Target, the thiamine biosynthesis protein ThiS from Anaerococcus: MVLINGKEVKIKNEISLYEFLKENKFDPHFVAVEVNQELVKRENFKNFLVKDGYKVEVFSFVGGG

Starting binder, a nanobody (VHH): QVQLVETGGGLVQPGGSLKLSCAASGSTYSIVIMGWYRQAPGKQRELVATMFKGEPLFSEDSVKGRFTISRDNAKNTVYLQMNSLKPEDTAVYYCNAIVRAGGGRHYWGQGTQVTVSS

This is the structural model for those sequences.
Amino acid sequence: MVLINGKEVKIKNEISLYEFLKENKFDPHFVAVEVNQELVKRENFKNFLVKDGYKVEVFSFVGGG
Amino acid sequence: QVQLVETGGGLVQPGGSLKLSCAASGSTYSIVIMGWYRQAPGKQRELVATMFKGEPLFSEDSVKGRFTISRDNAKNTVYLQMNSLKPEDTAVYYCNAIVRAGGGRHYWGQGTQVTVSS
Repeated sequence: MVLINGKEVKIKNEISLYEFLKENKFDPHFVAVEVNQELVKRENFKNFLVKDGYKVEVFSFVGGG
Repeated sequence: QVQLVETGGGLVQPGGSLKLSCAASGSTYSIVIMGWYRQAPGKQRELVATMFKGEPLFSEDSVKGRFTISRDNAKNTVYLQMNSLKPEDTAVYYCNAIVRAGGGRHYWGQGTQVTVSS
């Protein structure tokens, strides 16, 4: 199980943070993300793997439109 | 639970500079992100720049190289240094804070007017 904003979700296999965000209905281009209390910069979203037991906190920016 | 107060807006000529300040008070220990948005007449509010704790995260392309976001962590204050101002920078500038609360809660200041005109 992985925590995302305090909610438990399950992952079958390790996936990129980019794909994890999309599966959980976030726009990767308009968020800031901490994993285990550490910022993951946007340029690393596609290369950062989310693993079982991780705590992910997603902070959405306000979009323009 | 968080109050934000912007200062530093005003009238300035093209090419001039302004430094905006946003002081946060209240339950500031939970603030994760502070930043600046702006809204010009007839337009939607747009993100200008954000800072995660002490690290800049985002800067809108049209202001890169001209605007610099910085933070005084001890005072829970963020700044927006605006240089080489243009008439198209005219807008109300809003301070924003995101706190740790159920996926991030936003707080807004009342805004400060920046007018760039001859």

The site combined hydrophobic and charged side chains. Target Phe59, on a strand, lay against binder Val32 and Ile33 of CDR1 and Ile98 of CDR3. Target Phe61, in the following loop, was surrounded by binder Ile33, Leu47, Thr50, Leu57 and His106, and that histidine also hydrogen-bonded to the backbone of target Ser60. In CDR2, binder Phe52 covered target Glu34 and Leu39. Salt bridges joined binder Glu55 to target Lys41, and binder Arg100 to target Glu34 and Glu57.

All mutations were in the binder, and numbering is sequential along each chain. The structures and every effect on binding described here came from a predictive model, with no laboratory measurement behind them. Each variant was compared with its parent, the best design up to that point.

## Variant 1: V32L and I33T

The CDR1 mutations V32L and I33T came out behind in the prediction. Leucine still met target Phe59, but threonine lost isoleucine's contact with that ring and only grazed target Phe61. A small polar side chain probably covered these aromatics poorly, although V32L may have shared the cost.

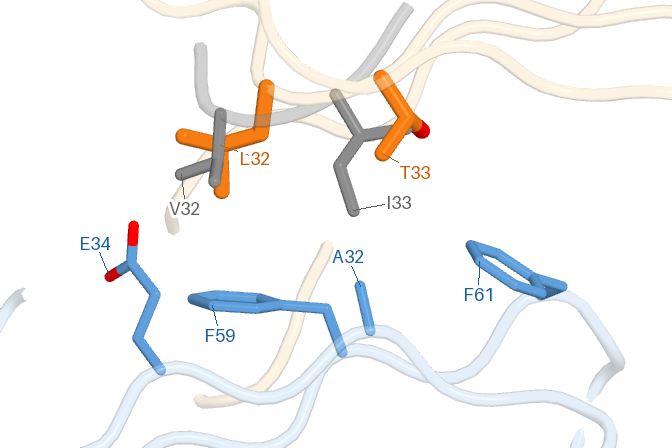
I33T and V32L, with old side chains in gray and new ones in orange, beside target Ala32, Glu34, Phe59 and Phe61 in blue. Each close-up shows one of several predicted models, with close polar atoms joined by dashes; the discussion ignores those that don't recur across predictions.

## Variant 2: V32A and V99Q

Combining V32A with V99Q in CDR3 was expected to reduce affinity. Alanine still reached target Phe59, though it offered less surface to bury. Glutamine lost valine's faint contact with the same ring, and binder His106 came away from target Phe61. Thinner coverage of the aromatics was a plausible cause.

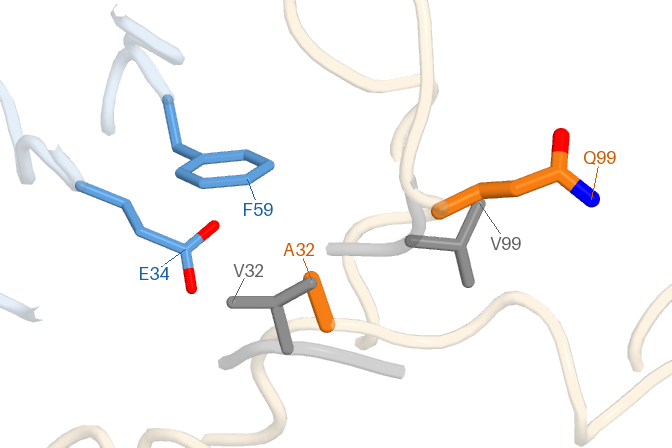
V32A and V99Q near target Glu34 and Phe59.

## Variant 3: L57Y and H106Y

With L57Y in CDR2 and H106Y in CDR3, the prediction was about level, and the parent was retained. Binder Tyr57 kept target Phe61, traded target Leu39 for Arg42, and hydrogen-bonded to the backbone of target His29. Binder Tyr106 preserved the bond to target Ser60 while shifting from target Phe61 to Val62. CDR2 gained further contacts, but the rearrangement brought no net benefit.

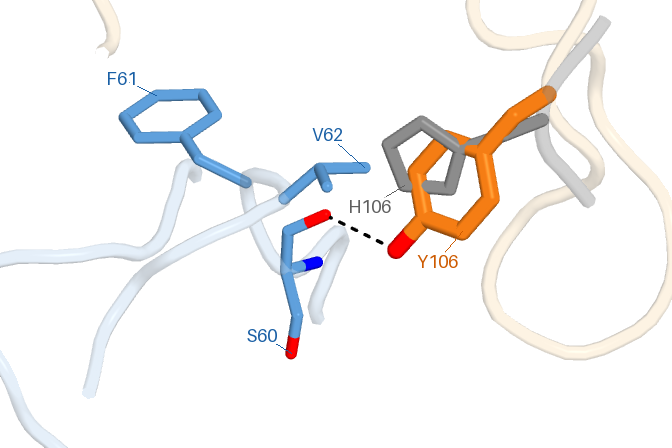
H106Y alongside target Ser60, Phe61 and Val62.

## Variant 4: V32G and F52R

The prediction put V32G with F52R behind the parent. Glycine all but gave up target Phe59. Arginine formed a salt bridge with target Glu34 but lost phenylalanine's contact with target Leu39. The new charge pair apparently did not repay the hydrophobic contact lost across the two positions.

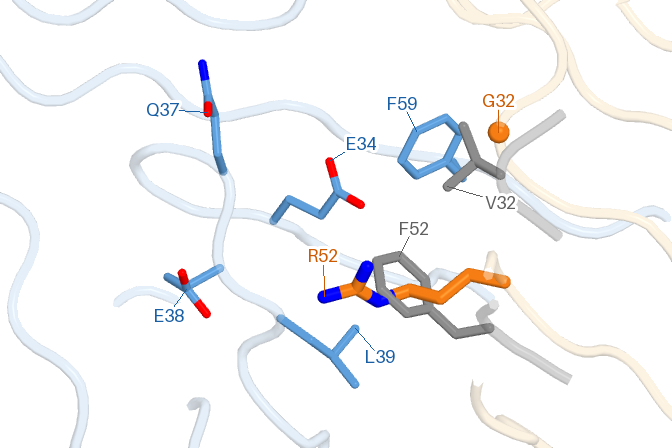
F52R and V32G with target Glu34, Gln37, Glu38, Leu39 and Phe59.

## Variant 5: R100T

On its own, R100T in CDR3 was expected to reduce affinity. The salt bridges to target Glu34 and Glu57 disappeared, and threonine merely brushed target Phe59. It seemed to offer nothing in exchange for the lost charge pairing.

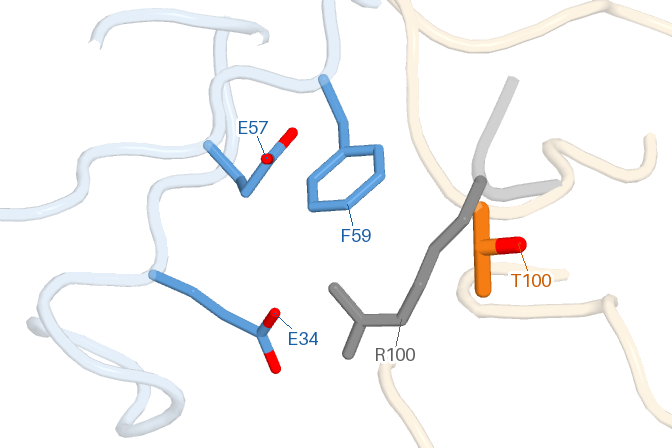
R100T beside target Glu34, Glu57 and Phe59.

## Variant 6: V32F and I98V

Pairing V32F with I98V left the design behind in the prediction. Both original side chains had rested against target Phe59. The variant could not be placed reliably on the target, so its contacts offered no explanation.

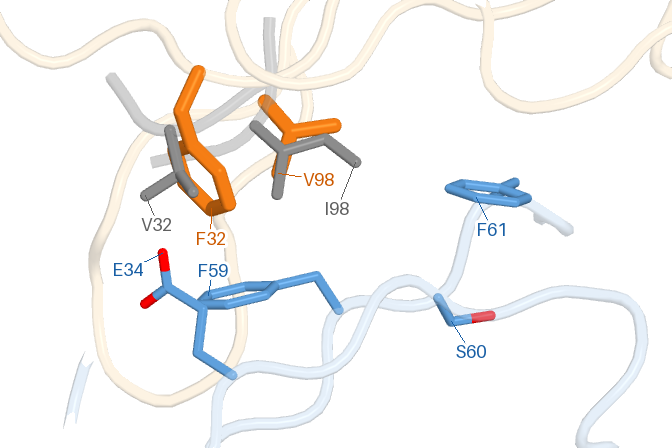
The V32F and I98V positions with target Glu34, Phe59, Ser60 and Phe61.

## Variant 7: T50A and I98V

T50A in CDR2, together with I98V, left expected affinity about unchanged and was not carried forward. Alanine maintained the contact with target Phe61, as valine did with target Phe59. This tolerance of I98V suggested that V32F had been the main liability in the previous variant.

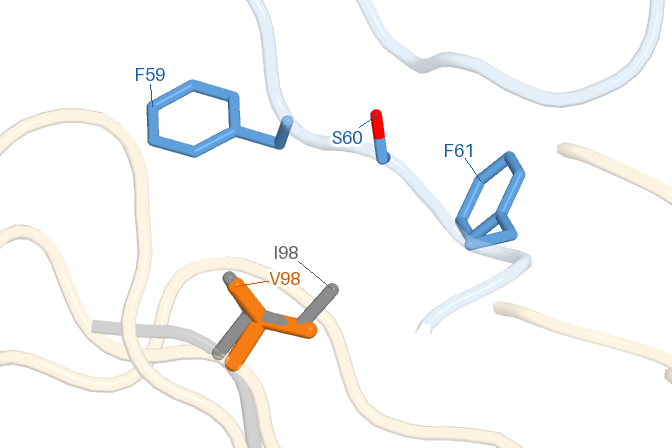
I98V next to target Phe59, Ser60 and Phe61.

## Variant 8: I98R

The single mutation I98R came out behind in the prediction. Isoleucine had supplied a compact nonpolar surface for target Phe59, and with arginine no dependable binding arrangement emerged. A long, charged side chain probably did not suit that aromatic neighbor.

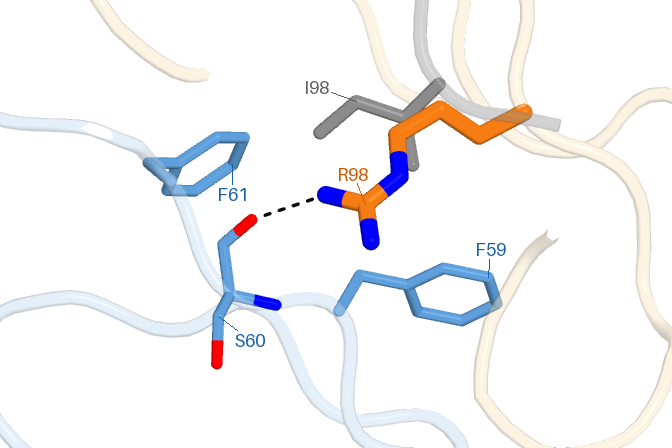
The I98R position with target Phe59, Ser60 and Phe61.

## Variant 9: F52L and G103M

F52L and the CDR3 mutation G103M were together expected to reduce affinity. Leucine held target Leu39 but no longer reached target Glu34. Methionine settled against target Asn5, where glycine had lightly touched target Asn5, Val58 and Phe59. Despite new contacts elsewhere in CDR2, either losing the ring or adding bulk to CDR3 could have been responsible.

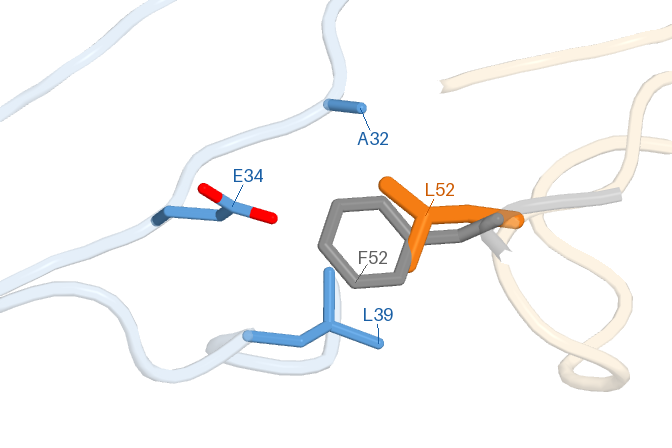
F52L beside target Ala32, Glu34 and Leu39.

## Variant 10: V32L and H106W

The variant carrying V32L and H106W fell behind in the prediction. Leucine stayed on target Phe59, while tryptophan spread across target Phe61, Val62, Gly64 and Gly65. However, histidine's hydrogen bond to target Ser60 was gone, and binder Ile33 and Ile98 both left target Phe59. Wider contact with the target's tail may have come at the expense of the central patch.

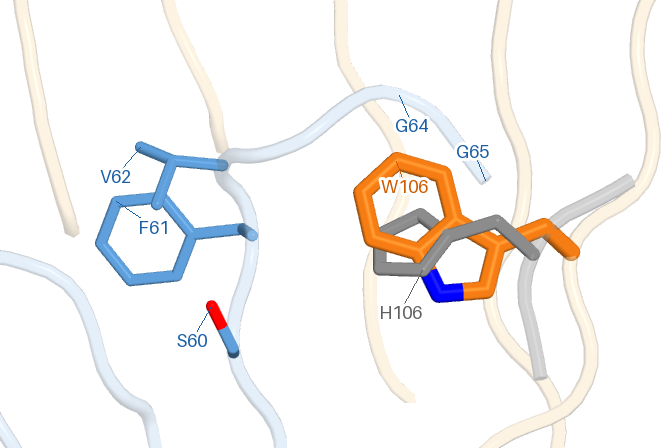
H106W with target Ser60, Phe61, Val62, Gly64 and Gly65.

## Variant 11: I33L

I33L alone drew roughly level in the prediction, so the starting design remained the parent. Leucine kept target Phe59 and Phe61 and also reached target Ala32. One aliphatic side chain appeared to stand in adequately for the other.

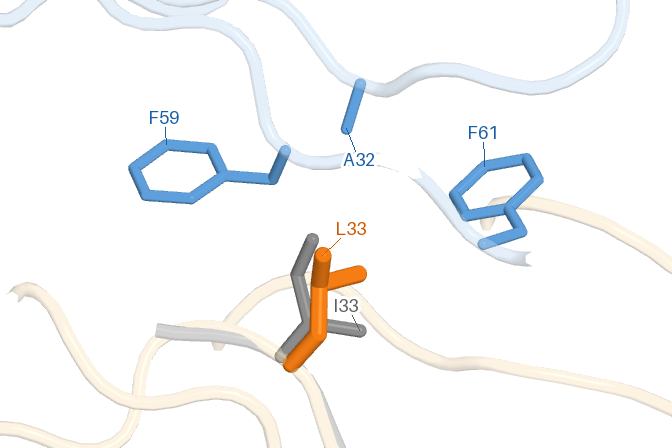
I33L among target Ala32, Phe59 and Phe61.

## Variant 12: I33V and R100G

I33V combined with R100G came out ahead in the prediction and became the parent. Valine kept target Phe61 but released Phe59, while glycine gave up the salt bridges to target Glu34 and Glu57. The gains lay elsewhere: binder Leu47 reached target Phe30, and binder Phe52 reached target Ala32 and Phe59.

R100T had removed the same salt bridges and fared worse. Glycine's flexibility, the smaller residue at binder position 33, or both may have let the nanobody seat differently, but neither mutation was tested alone.

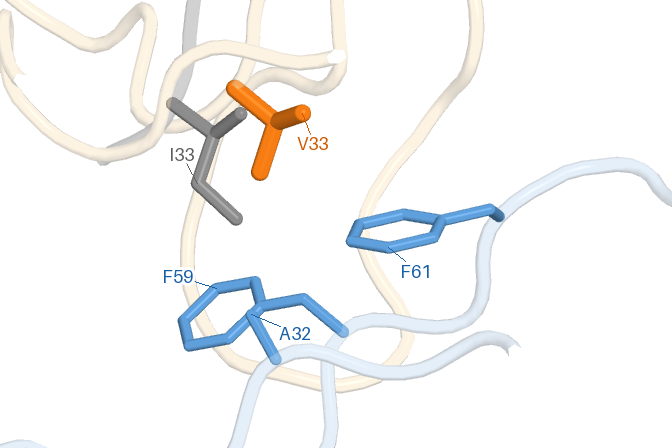
I33V with target Ala32, Phe59 and Phe61.

## Variant 13: F58Y and G102R

Adding F58Y in CDR2 and G102R in CDR3 was expected to enhance affinity, and both were carried forward. Tyrosine lay against target Phe30 and Phe61 as phenylalanine had. Arginine retained glycine's backbone hydrogen bond to target Glu57 and added contact with target Asn5, while binder Phe52 withdrew from target Ala32 and Phe59. The extra surface from arginine may have helped, though the two contributions could not be separated.

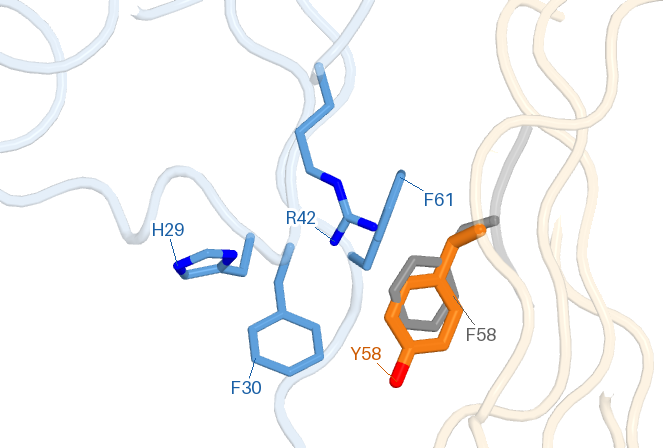
F58Y near target His29, Phe30, Arg42 and Phe61.

## Variant 14: V33A and I98D

V33A with I98D came out far behind in the prediction. Alanine lost target Phe61, and aspartate left target Phe59, only skimming Ser60. Binder Arg102 also lost its backbone bond to target Glu57. Removing nonpolar cover from both central rings, while placing a charge beside one, probably explained the size of the drop.

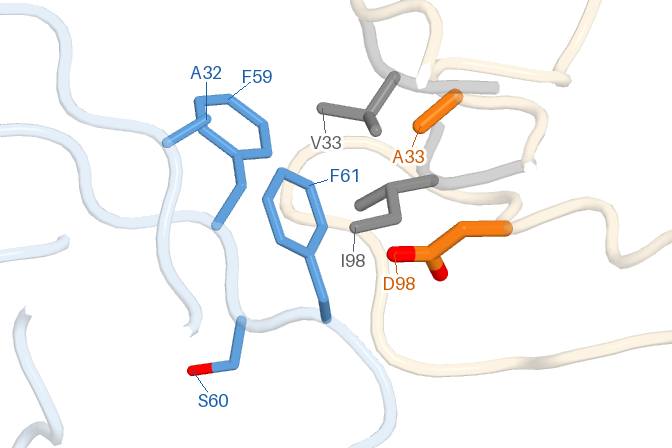
I98D and V33A with target Ala32, Phe59, Ser60 and Phe61.

## Variant 15: F52Y

By itself, F52Y was expected to enhance affinity, and this variant became the parent. Tyrosine preserved the ring's contacts with target Glu34 and Leu39 and added a hydrogen bond to that glutamate. Binder Gly103 also gained a backbone bond to target Asn5, and binder His106 reached target Gly64. Tyrosine seemed to satisfy the acidic and hydrophobic neighbors at once, whereas arginine and leucine had each served only one.

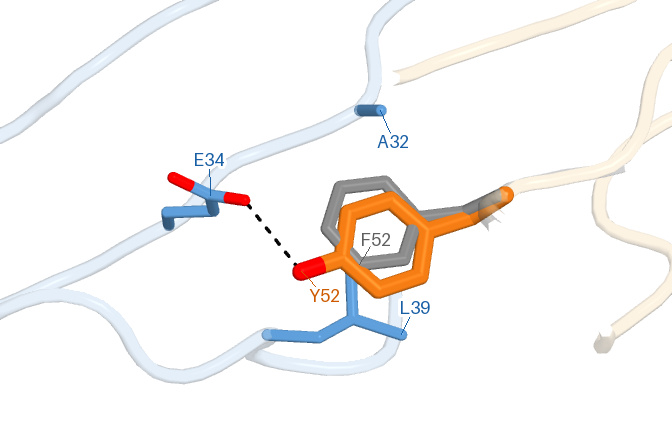
F52Y beside target Ala32, Glu34 and Leu39.

## Variant 16: G100A and G103R

The CDR3 mutations G100A and G103R put the design far behind in the prediction. Alanine made closer contact with target Phe59, but arginine found no stable partner, and binder Gly103's backbone bonds to target Asn5 and Glu57 were lost. Neighboring binder Arg102 let go of those residues too. The loop may have needed one or both glycines to adopt its bound shape.

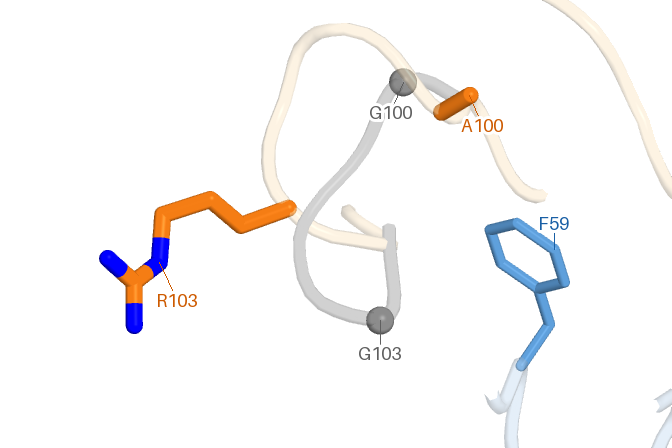
G103R and G100A near target Phe59, with the old binder superimposed on the new pose.

## Variant 17: R102Q and G103W

Together, R102Q and G103W were expected to reduce affinity greatly. Glutamine lost arginine's contacts with target Asn5 and Gly6, along with the backbone bond to target Glu57. Tryptophan leaned against target Asn5 and Glu57 but lacked glycine's hydrogen bonds to them. Side-chain bulk appeared to be a poor substitute for close backbone approach.

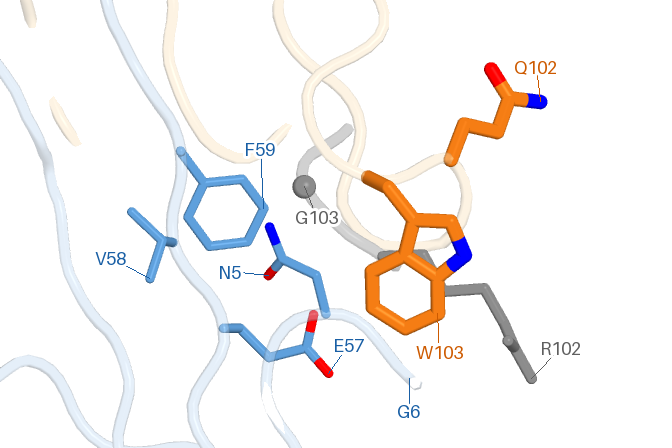
G103W and R102Q with target Asn5, Gly6, Glu57, Val58 and Phe59.

## Variant 18: R102Y

R102Y made little difference to the prediction, and the parent was kept. Tyrosine reproduced arginine's contacts with target Asn5 and Gly6 and its backbone bond to target Glu57. A positive charge therefore seemed unnecessary at this position.

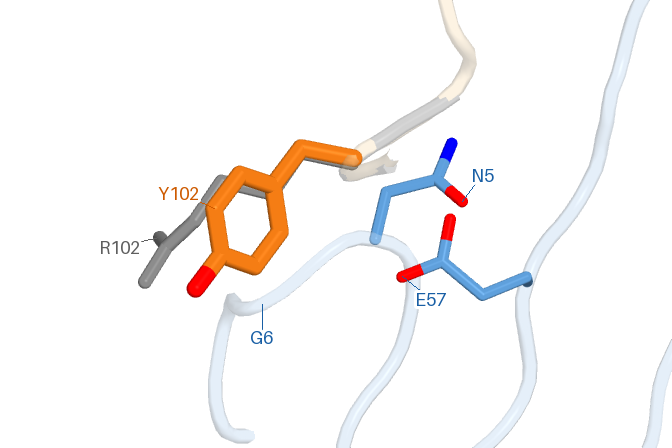
R102Y beside target Asn5, Gly6 and Glu57.

## The resulting design

The best design overall was variant 15: QVQLVETGGGLVQPGGSLKLSCAASGSTYSIVVMGWYRQAPGKQRELVATMYKGEPLYSEDSVKGRFTISRDNAKNTVYLQMNSLKPEDTAVYYCNAIVGARGGRHYWGQGTQVTVSS

It carried I33V, F52Y, F58Y, R100G and G102R. It came out far ahead of the starting nanobody in the prediction, and its interface was modelled with confidence.

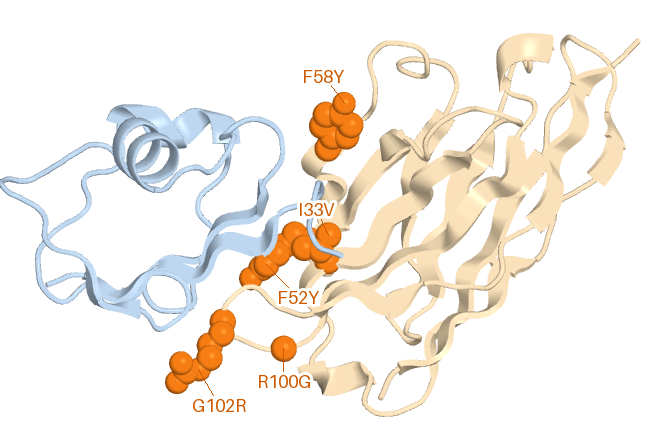
The whole final complex, with the target in pale blue, the binder in pale orange and side chains that differ from the start as orange spheres.

## What this target wanted from a binder

The predictions favored nonpolar cover over target Phe59 and Phe61. Binder Val32 and Ile98 served the first ring, while binder Val33, Leu47, Thr50, Leu57 and Tyr58 surrounded the second. Medium-sized aliphatic side chains suited binder positions 33 and 98. Every variant that replaced binder Val32 fell behind, though always with a second mutation present.

Around that core, the predictions favored tyrosine at binder position 52, where it met target Leu39 and hydrogen-bonded to target Glu34. This was the only gain traced to a single mutation. The best design also held the salt bridge from binder Glu55 to target Lys41, and bonds from binder Tyr37 and His106 to the target backbone at Phe61 and Ser60, respectively. In CDR3, the favored arrangement had glycines at 100 and 103 and arginine or tyrosine at 102, with backbone hydrogen bonds to target Asn5 and Glu57.

The changes to avoid, on these predictions, were charge at binder position 98 and, judging from paired mutations, a very small or polar residue at 33 or a large one at 103. Added contacts did not reliably help when they displaced the central packing or the backbone hydrogen bonds.